# Substitutions in a minibinder against a Variovorax ester cyclase

The target, a predicted ester cyclase from an unclassified Variovorax (possibly just one domain): MNGSEEMFDRADANAAVVMKLYEECLNQKNFSVAEALIAPSLEAPGGRGVEGFLAIIRPLHAAFDPMVFEIEDIIARGDRVVVRWTMRGTHSGFWAGAAPTHKPVQQTAIVIYQLKDGKIAAYWPMVDRLGLAMQLGLVVPGLPA

The starting minibinder, 81 residues long: MKTREEREEEERRLRRAIRFLLRILRRVNEETLEKDKEEIKEYFKDDPLVNKLVDAQPTAKELKDVIYLIMARLKRRLRER

The predicted pose of the binder on its target:
């Protein structure tokens, strides 16, 4: 025992899981890593579990290449991990009714993840979809949404 | 109790350490494993817990997991500044 406080705790381990998801799965397109990180019980817009989650991610990579997620903040407490991220990419493929514009884009979000037994079991994303749509010329700014 | 200047200096050190670890993480592989370990241990030479943990990893996959854990702690400390 080093005589110092516990260096790592469960919250650190939970944050590490989420960081690995972003770096390896989302950024490096190593989608097989998701099997170790995402619980089968996860409910995502694309369905359950790993495939439900990846069904959202793959179209993003098809539309934006290159694309990189940068974690701006990560806060872990208890079974929750909160991430604030910035995605930067080039609009190189079809997205939401828009042909490629080849413009650089930037999108921000805050996501809450809940982990169980070292795997992501739930998540609640708040993604700035309007901001991205405006960059792509799909909408014009109006009164505050 | 830390002064404002001491907190800002610590923040800079933490951010540099996180950037260093990200660079290693993105290139670590089985062929460079021992070199990657030595680079991390030298960077964190004053932290024997990190050194012991890094040294114990037998594969690149396991070293990557430890790197994420170290970065998570650094991010936590950065938030608490």
């Amino acid at each position: 025992m080093n005589g110092s406080e516990e260096m790592f705790d469960r919250a650190d381990a939970n944050a590490a899981v989420v960081m690995k998801l972003y770096e390896e799965c989302l950024n490096q397109k190593n989608f097989s890593v998701a099997e170790a990180l995402i619980a089968p019980s996860l409910e995502a817009p694309g369905g359950r579990g790993v495939e439900g989650f990846l069904a959202i991610i793959r179209p993003l990579h098809a539309a934006f290449d290159p694309m990189v997620f940068e974690i701006e903040d990560i806060i872990a407490r208890g079974d929750r991990v909160v991430v604030r991220w910035t995605m930067r990419g080039t609009h190189s493929g079809f997205w939401a009714g828009a042909a490629p514009t080849h413009k650089p884009v930037q999108q921000t979000a805050i996501v809450i993840y809940q982990l169980k037994d070292g795997k992501i079991a739930a998540y609640w994303p708040m993604v700035d979809r309007l901001g991205l749509a405006m960059q792509l010329g799909l909408v014009v700014p109006g009164l505050p949404a | 109790m830390k002064t404002r200047e001491e907190r800002e200096e610590e923040e800079r050190r933490l951010r540099r350490a996180i950037r260093f670890l990200l660079r290693i993480l993105r290139r670590v592989n089985e062929e460079t494993l021992e070199k990657d370990k030595e680079e991390i241990k030298e960077y964190f030479k004053d932290d024997p817990l990190v050194n012991k943990l890094v040294d114990a990893q037998p594969t690149a996959k396991e070293l990557k997991d430890v790197i994420y854990l170290i970065m998570a702690r650094l991010k936590r400390r950065l938030r608490e500044r």

The site spans a target loop (Met7, Phe8, Asp9), a helical face from Asp12 to Gln28, and strand residues from Val68 to Ile75. The binder lays helix 4 across it, with helices 1 and 3 at the flanks.

All structures and binding effects here are inferred by computation, not observed in experiments. Each candidate makes its substitutions in the running best, initially the starting binder, and is compared with it.

## Leu25→Arg

How does arginine fare at this position in binder helix 1?

Result: It underperforms badly in silico. Leu25 only grazes target Glu23, and although arginine could in principle pair with that acid, the candidate has no reliable bound pose. So slight a contact does not explain the loss.

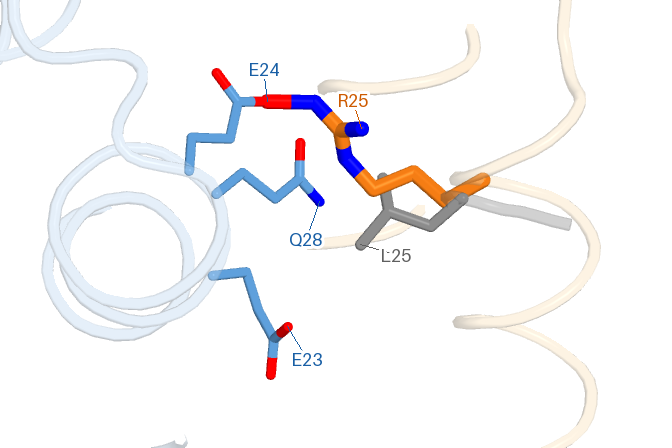
Leu25→Arg near target Glu23, Glu24 and Gln28, with the old side chain gray, the new one orange and target residues blue. These views use one predicted model apiece and draw its polar contacts as dashes; the text goes by what most predictions agree on, which may be fewer bonds.

## Arg73→Phe

What does an aromatic ring do here in binder helix 4?

Result: The candidate is expected to be a far weaker binder. Arg73 lies against target Met7 and Phe8, whereas the phenylalanine version finds no convincing placement. A flexible chain with a polar tip may suit this loop better than a rigid ring.

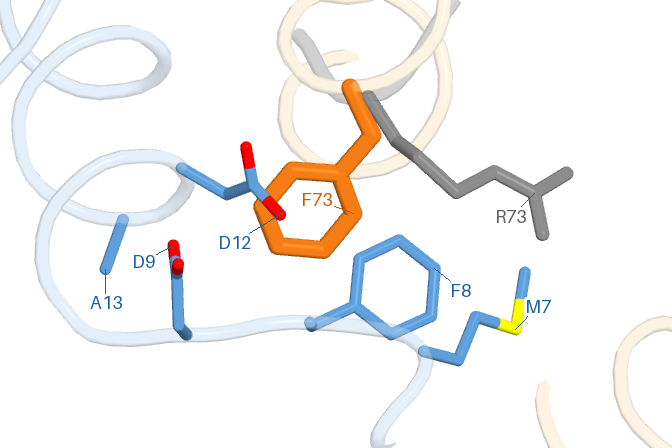
Arg73→Phe overlaid on the earlier pose, with target Met7, Phe8, Asp9, Asp12 and Ala13.

## Arg26→Thr and Ala72→Lys

What comes of changing binder helices 1 and 4 together?

Result: The pair underperforms by a wide margin in silico. Arg26 forms a salt bridge with target Glu23, and Ala72 nestles against target Asp12 and Ala15. With both replaced, no dependable pose emerges. The lost charge pair, crowding by lysine, or both could be responsible.

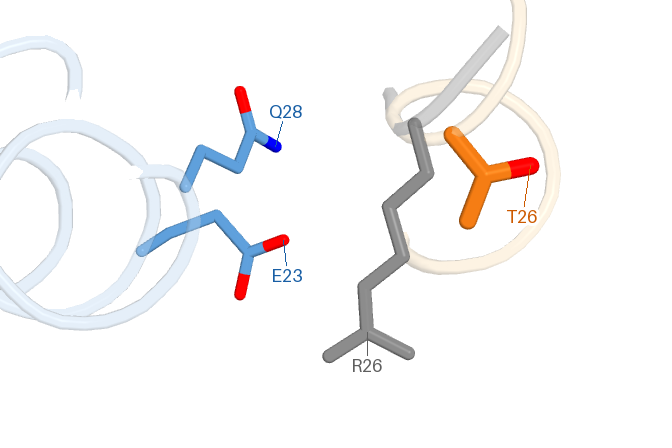
Arg26→Thr overlaid on the earlier pose, with target Glu23 and Gln28.

## Leu22→His

How does histidine compare with leucine in binder helix 1?

Result: It outperforms in silico and becomes the running best. Leu22 hardly reaches target Glu23, while histidine presses against it and makes a hydrogen bond, a plausible source of the gain. Other contacts shift too: binder Arg73 gains a hydrogen bond to the target's Glu6 backbone, and binder Arg26 stops packing on Glu23.

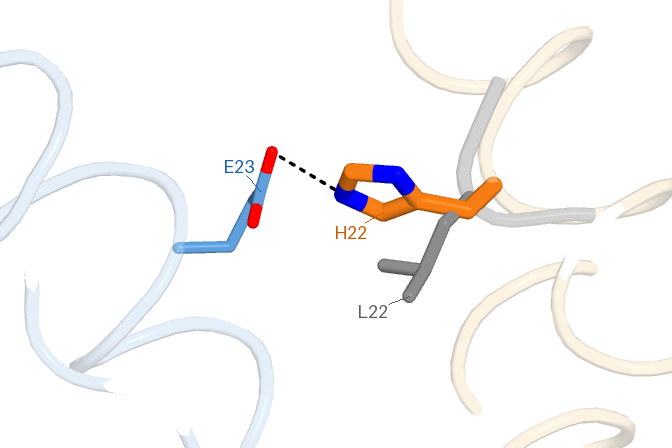
Leu22→His beside target Glu23.

## Tyr68→Leu and Arg76→Lys

What happens with two shorter side chains on binder helix 4?

Result: A much weaker binder is expected. Tyr68 covers target Ala16, Met19, Lys20, Glu23 and Glu24, hydrogen-bonding to the last, while Arg76 forms salt bridges with target Asp9 and Asp12. The candidate has no trustworthy pose. Leucine lacks tyrosine's breadth and hydroxyl, but this pair cannot apportion the blame.

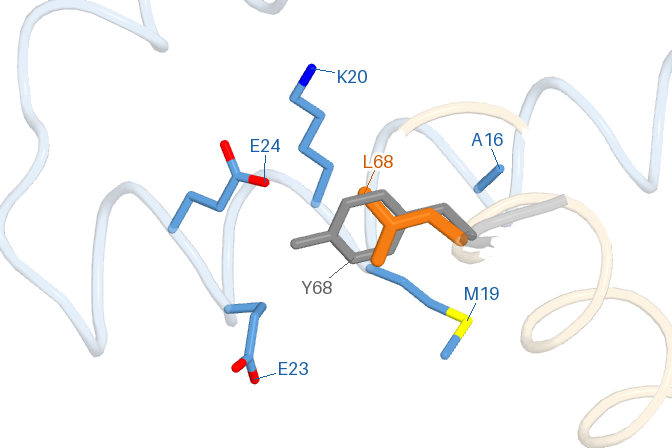
Tyr68→Leu overlaid on the earlier pose, with target Ala16, Met19, Lys20, Glu23 and Glu24.

## Leu25→Lys

How does lysine do at binder position 25?

Result: In silico, it underperforms severely. Leu25 now rests on target Glu23, and lysine, like arginine, leaves the binding mode uncertain. Leucine may help hold helix 1 in place in a way neither charged residue can.

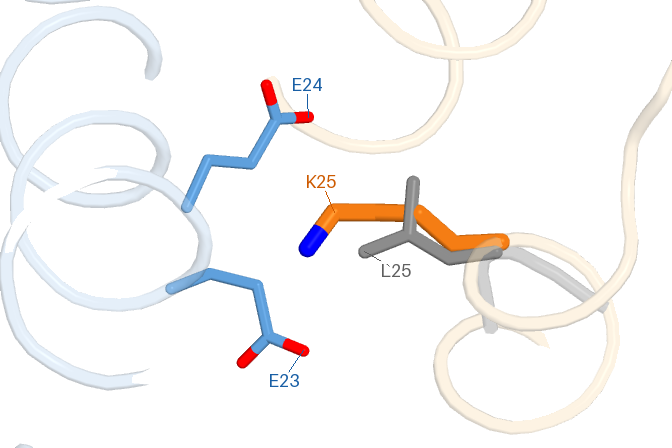
Leu25→Lys overlaid on the earlier pose, with target Glu23 and Glu24.

## Leu49→Glu

What is the effect of an acid in binder helix 3?

Result: Predicted binding is about the same, so Leu49 stays. Leucine contacts target Met7 and Phe8, and glutamate keeps only Met7. This position may be exposed enough to accommodate a charge.

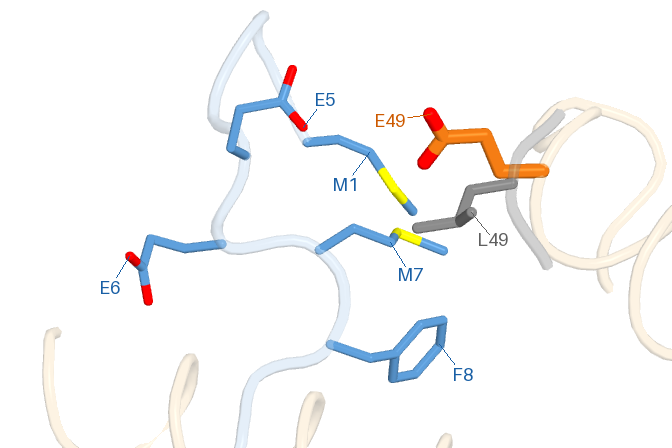
Leu49→Glu with target Met1, Glu5, Glu6, Met7 and Phe8.

## Leu69→Trp

What does tryptophan do at position 69 of binder helix 4?

Result: The candidate is expected to bind far more weakly. Leu69 fits against target Phe8, Asp12 and Ala13, but tryptophan yields no credible pose. The space between the target's loop and helix is probably too tight for its double ring.

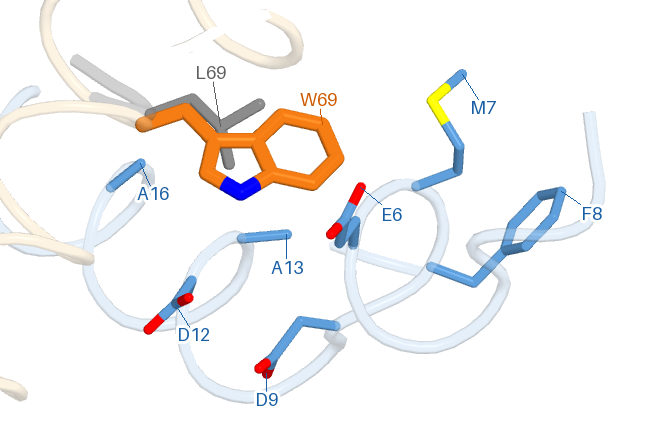
Leu69→Trp with target Glu6, Met7, Phe8, Asp9, Asp12, Ala13 and Ala16.

## Lys75→Trp

And tryptophan farther along binder helix 4?

Result: This candidate is expected to be a stronger binder and takes over as the running best. Lys75 touches target Ile71 and Ile74 and hydrogen-bonds to the Ile71 backbone. Tryptophan gives up that bond but spreads across target Met19, Glu72, Asp73 and Ile74. Covering nonpolar surface on both helix and strand likely outweighs the loss.

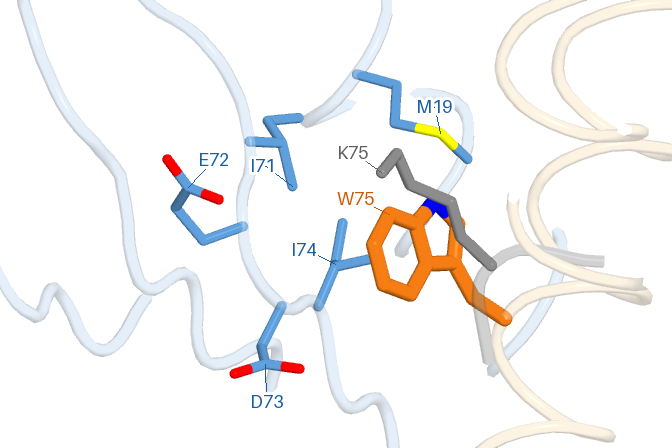
Lys75→Trp with target Met19, Ile71, Glu72, Asp73 and Ile74.

## Tyr68→Ser

What if binder position 68 keeps a hydroxyl but has no ring?

Result: It underperforms heavily in silico. Of tyrosine's broad footprint on the target helix, serine retains only Ala16, and the hydrogen bond to target Glu24 disappears. Binder Trp75 also loses target Met19. The ring appears to provide both coverage and the reach the hydroxyl needs.

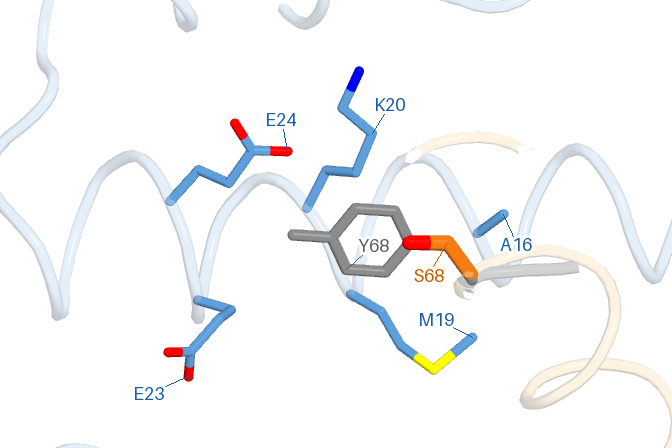
Tyr68→Ser with target Ala16, Met19, Lys20, Glu23 and Glu24.

## Leu49→Val

How does a smaller nonpolar residue serve in binder helix 3?

Result: The two designs are roughly level in silico, and the running best is unchanged. Leucine sits on target Met7, while valine merely brushes target Glu6 and Phe8. Together with the glutamate candidate, this suggests position 49 contributes little.

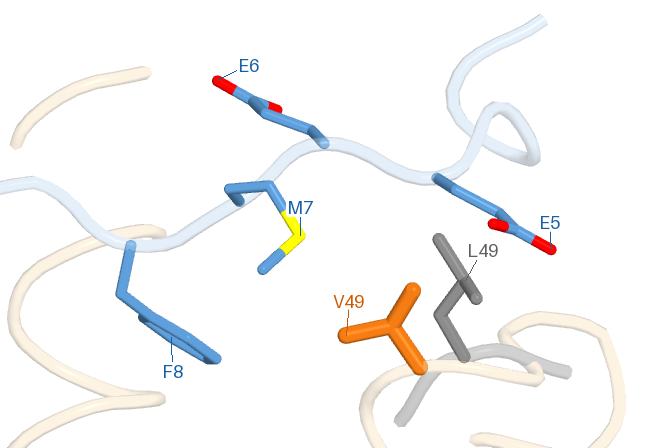
Leu49→Val with target Glu5, Glu6, Met7 and Phe8.

## Met71→Tyr

What follows from tyrosine at position 71 of binder helix 4?

Result: Predicted binding is much weaker. Both side chains contact target Met19, though binder His22 stops packing on target Glu23 and binder Arg76 loses a hydrogen bond to the target's Met7 backbone. A stiff ring may displace the binder, but the contacts do not fully explain so large a drop.

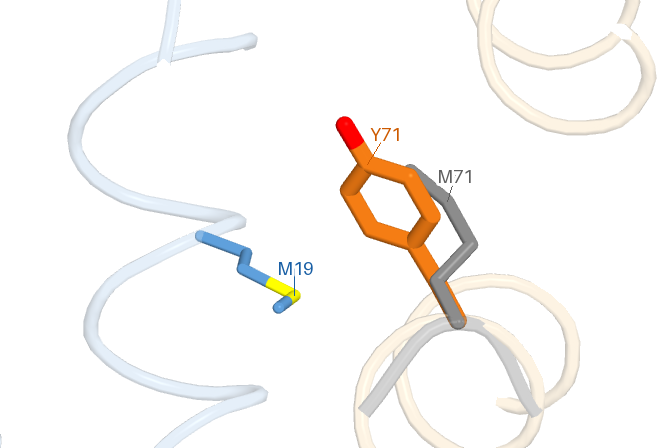
Met71→Tyr beside target Met19.

## Leu69→Phe and Arg76→Glu

How do a ring and a charge reversal combine on binder helix 4?

Result: Together they underperform sharply in silico. Phenylalanine keeps leucine's contacts with target Phe8, Ala13 and Ala16 and adds Asp12. Glutamate replaces arginine's salt bridge to Asp12 with two negative charges close together. Repulsion is a likely cause, though the ring's effect is not isolated.

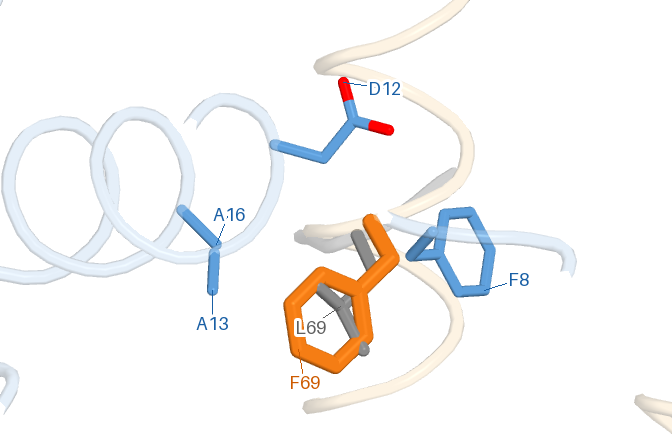
Leu69→Phe with target Phe8, Asp12, Ala13 and Ala16.

## His22→Leu and Arg79→Gln

What happens with leucine back in binder helix 1 and glutamine near the end of helix 4?

Result: The pair outperforms in silico, and both substitutions enter the running best. Leu22 packs against target Glu23 without histidine's hydrogen bond, and binder Arg26 regains its salt bridge to that acid. Gln79 lies on target Ile75, as arginine did. Neither substitution can be credited alone, but the histidine is evidently dispensable in this setting.

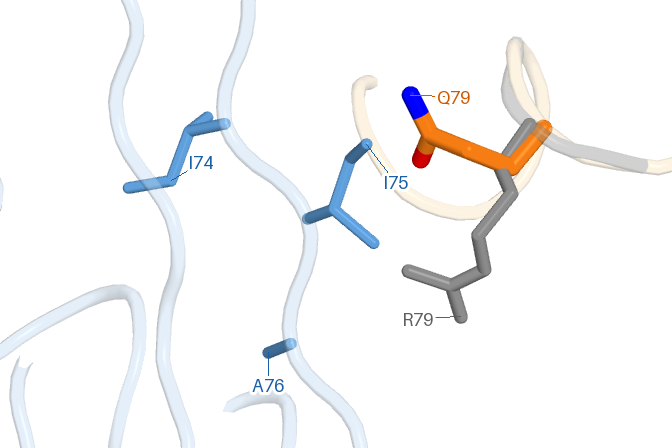
Arg79→Gln with target Ile74, Ile75 and Ala76.

## Arg76→Lys

What does lysine at binder position 76 do on its own?

Result: Expected binding hardly changes, and Arg76 remains. Arginine pairs with target Asp12, and lysine with both Asp9 and Asp12. Either positive charge seems to serve. This points to Tyr68→Leu as the trouble in the earlier pair, although the surrounding design has since changed.

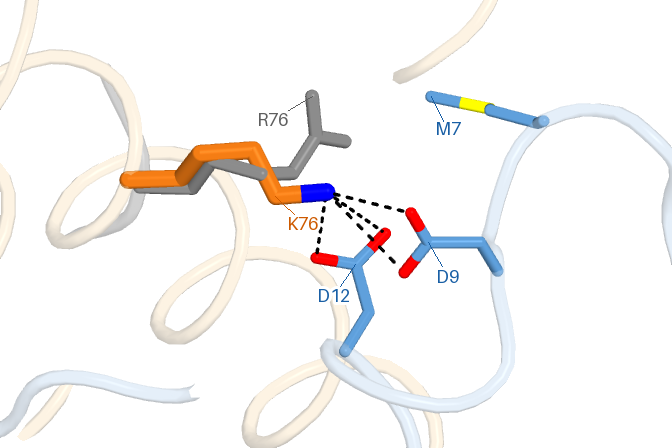
Arg76→Lys with target Met7, Asp9 and Asp12.

## Gln79→Met

How does methionine compare at binder position 79?

Result: It performs about equally in silico, so Gln79 is kept. Both residues lean on target Ile75, and the greasier side chain makes no new contact, perhaps because this end of the helix is partly exposed.

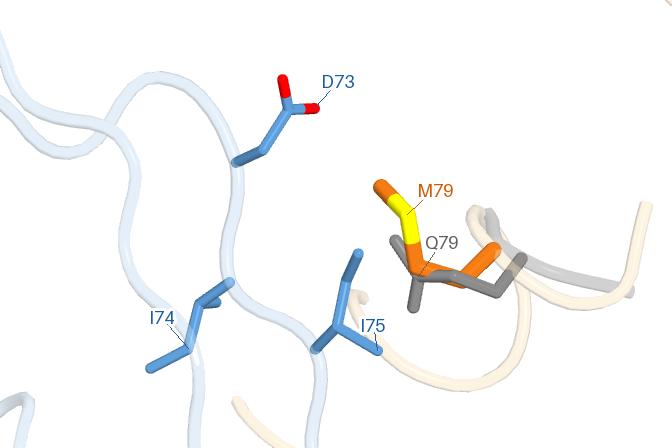
Gln79→Met with target Asp73, Ile74 and Ile75.

## Arg26→Phe

What comes of a ring at position 26 of binder helix 1?

Result: The candidate is expected to be a weaker binder. Arginine packs against target Glu23 and forms a salt bridge with it, whereas phenylalanine rests on target Gln28. The new contact apparently does not make up for the charge pair.

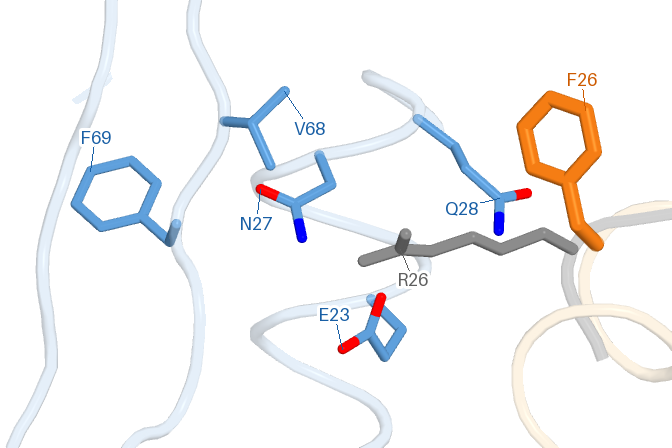
Arg26→Phe with target Glu23, Asn27, Gln28, Val68 and Phe69.

## Ile70→Phe

What does phenylalanine do at position 70 of binder helix 4?

Result: It is about even in silico and is not carried forward. Isoleucine skims target Phe8, while phenylalanine packs on both Met7 and Phe8. Elsewhere, binder Arg15 loses a salt bridge to target Asp73, which may offset the added packing.

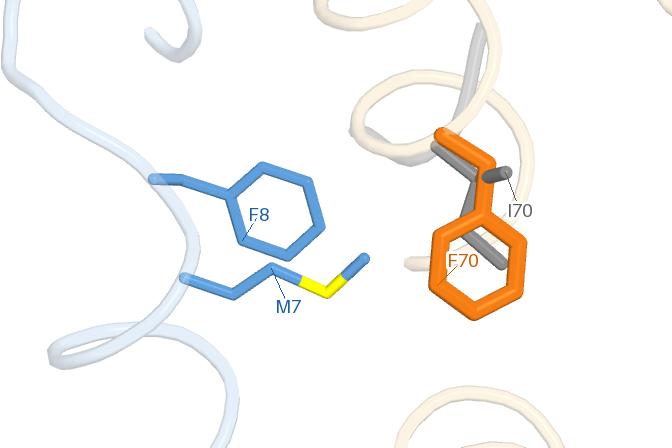
Ile70→Phe with target Met7 and Phe8.

## Lys64→Tyr

How does tyrosine fare early in binder helix 4?

Result: It underperforms in silico. Lys64 is just within reach of target Glu24, and tyrosine makes no lasting target contact. Losing a positive charge near that acid may matter, but the contacts offer little explanation.

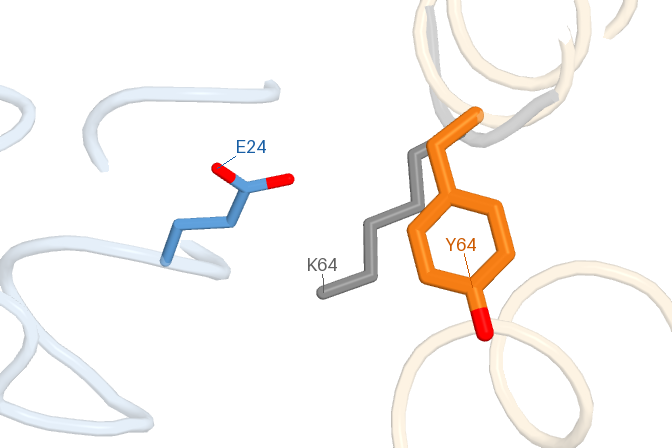
Lys64→Tyr near target Glu24.

## The final design

The best design overall comes from the His22→Leu and Arg79→Gln candidate: MKTREEREEEERRLRRAIRFLLRILRRVNEETLEKDKEEIKEYFKDDPLVNKLVDAQPTAKELKDVIYLIMARLWRRLQER

With position 22 back to leucine, it differs from the start only by Lys75→Trp and Arg79→Gln. It is expected to be a far stronger binder than the start, and its interface is modelled with confidence.

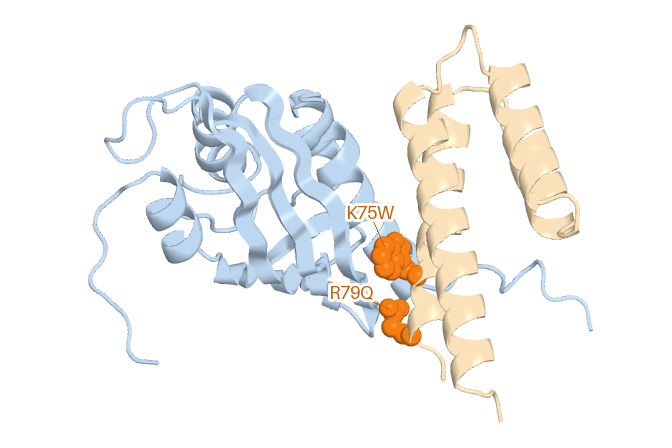
The final complex, with the target pale blue, the binder pale orange and side chains that differ from the start as orange spheres.

## What this target wants from a binder

The predictions favor an interface carried by binder helix 4, with two large aromatics: Tyr68 across the target helix from Ala16 to Glu24, and Trp75 between target Met19 and the Ile71 to Ile74 strand. Around them, they favor keeping Leu69 against target Phe8, Ala13 and Ala16, flexible Met71 on target Met19, and Arg73 along target Met7 and Phe8. Small Ala72 also looks worth keeping, though it was never changed alone.

They also favor complementary charges: arginine or lysine at binder position 76 for target Asp12, and Arg26 for target Glu23. The final model adds untested salt bridges from binder Arg15 to target Asp73 and from binder Asp65 to target Lys20. Binder positions 49, 70 and 79 tolerate the alternatives tried.

In the binder, the predictions argue against shrinking Tyr68, putting a positive charge in place of Leu25, and introducing tryptophan at 69 or the rings tried at 26, 64, 71 and 73. An acid facing target Asp12 is probably best avoided too.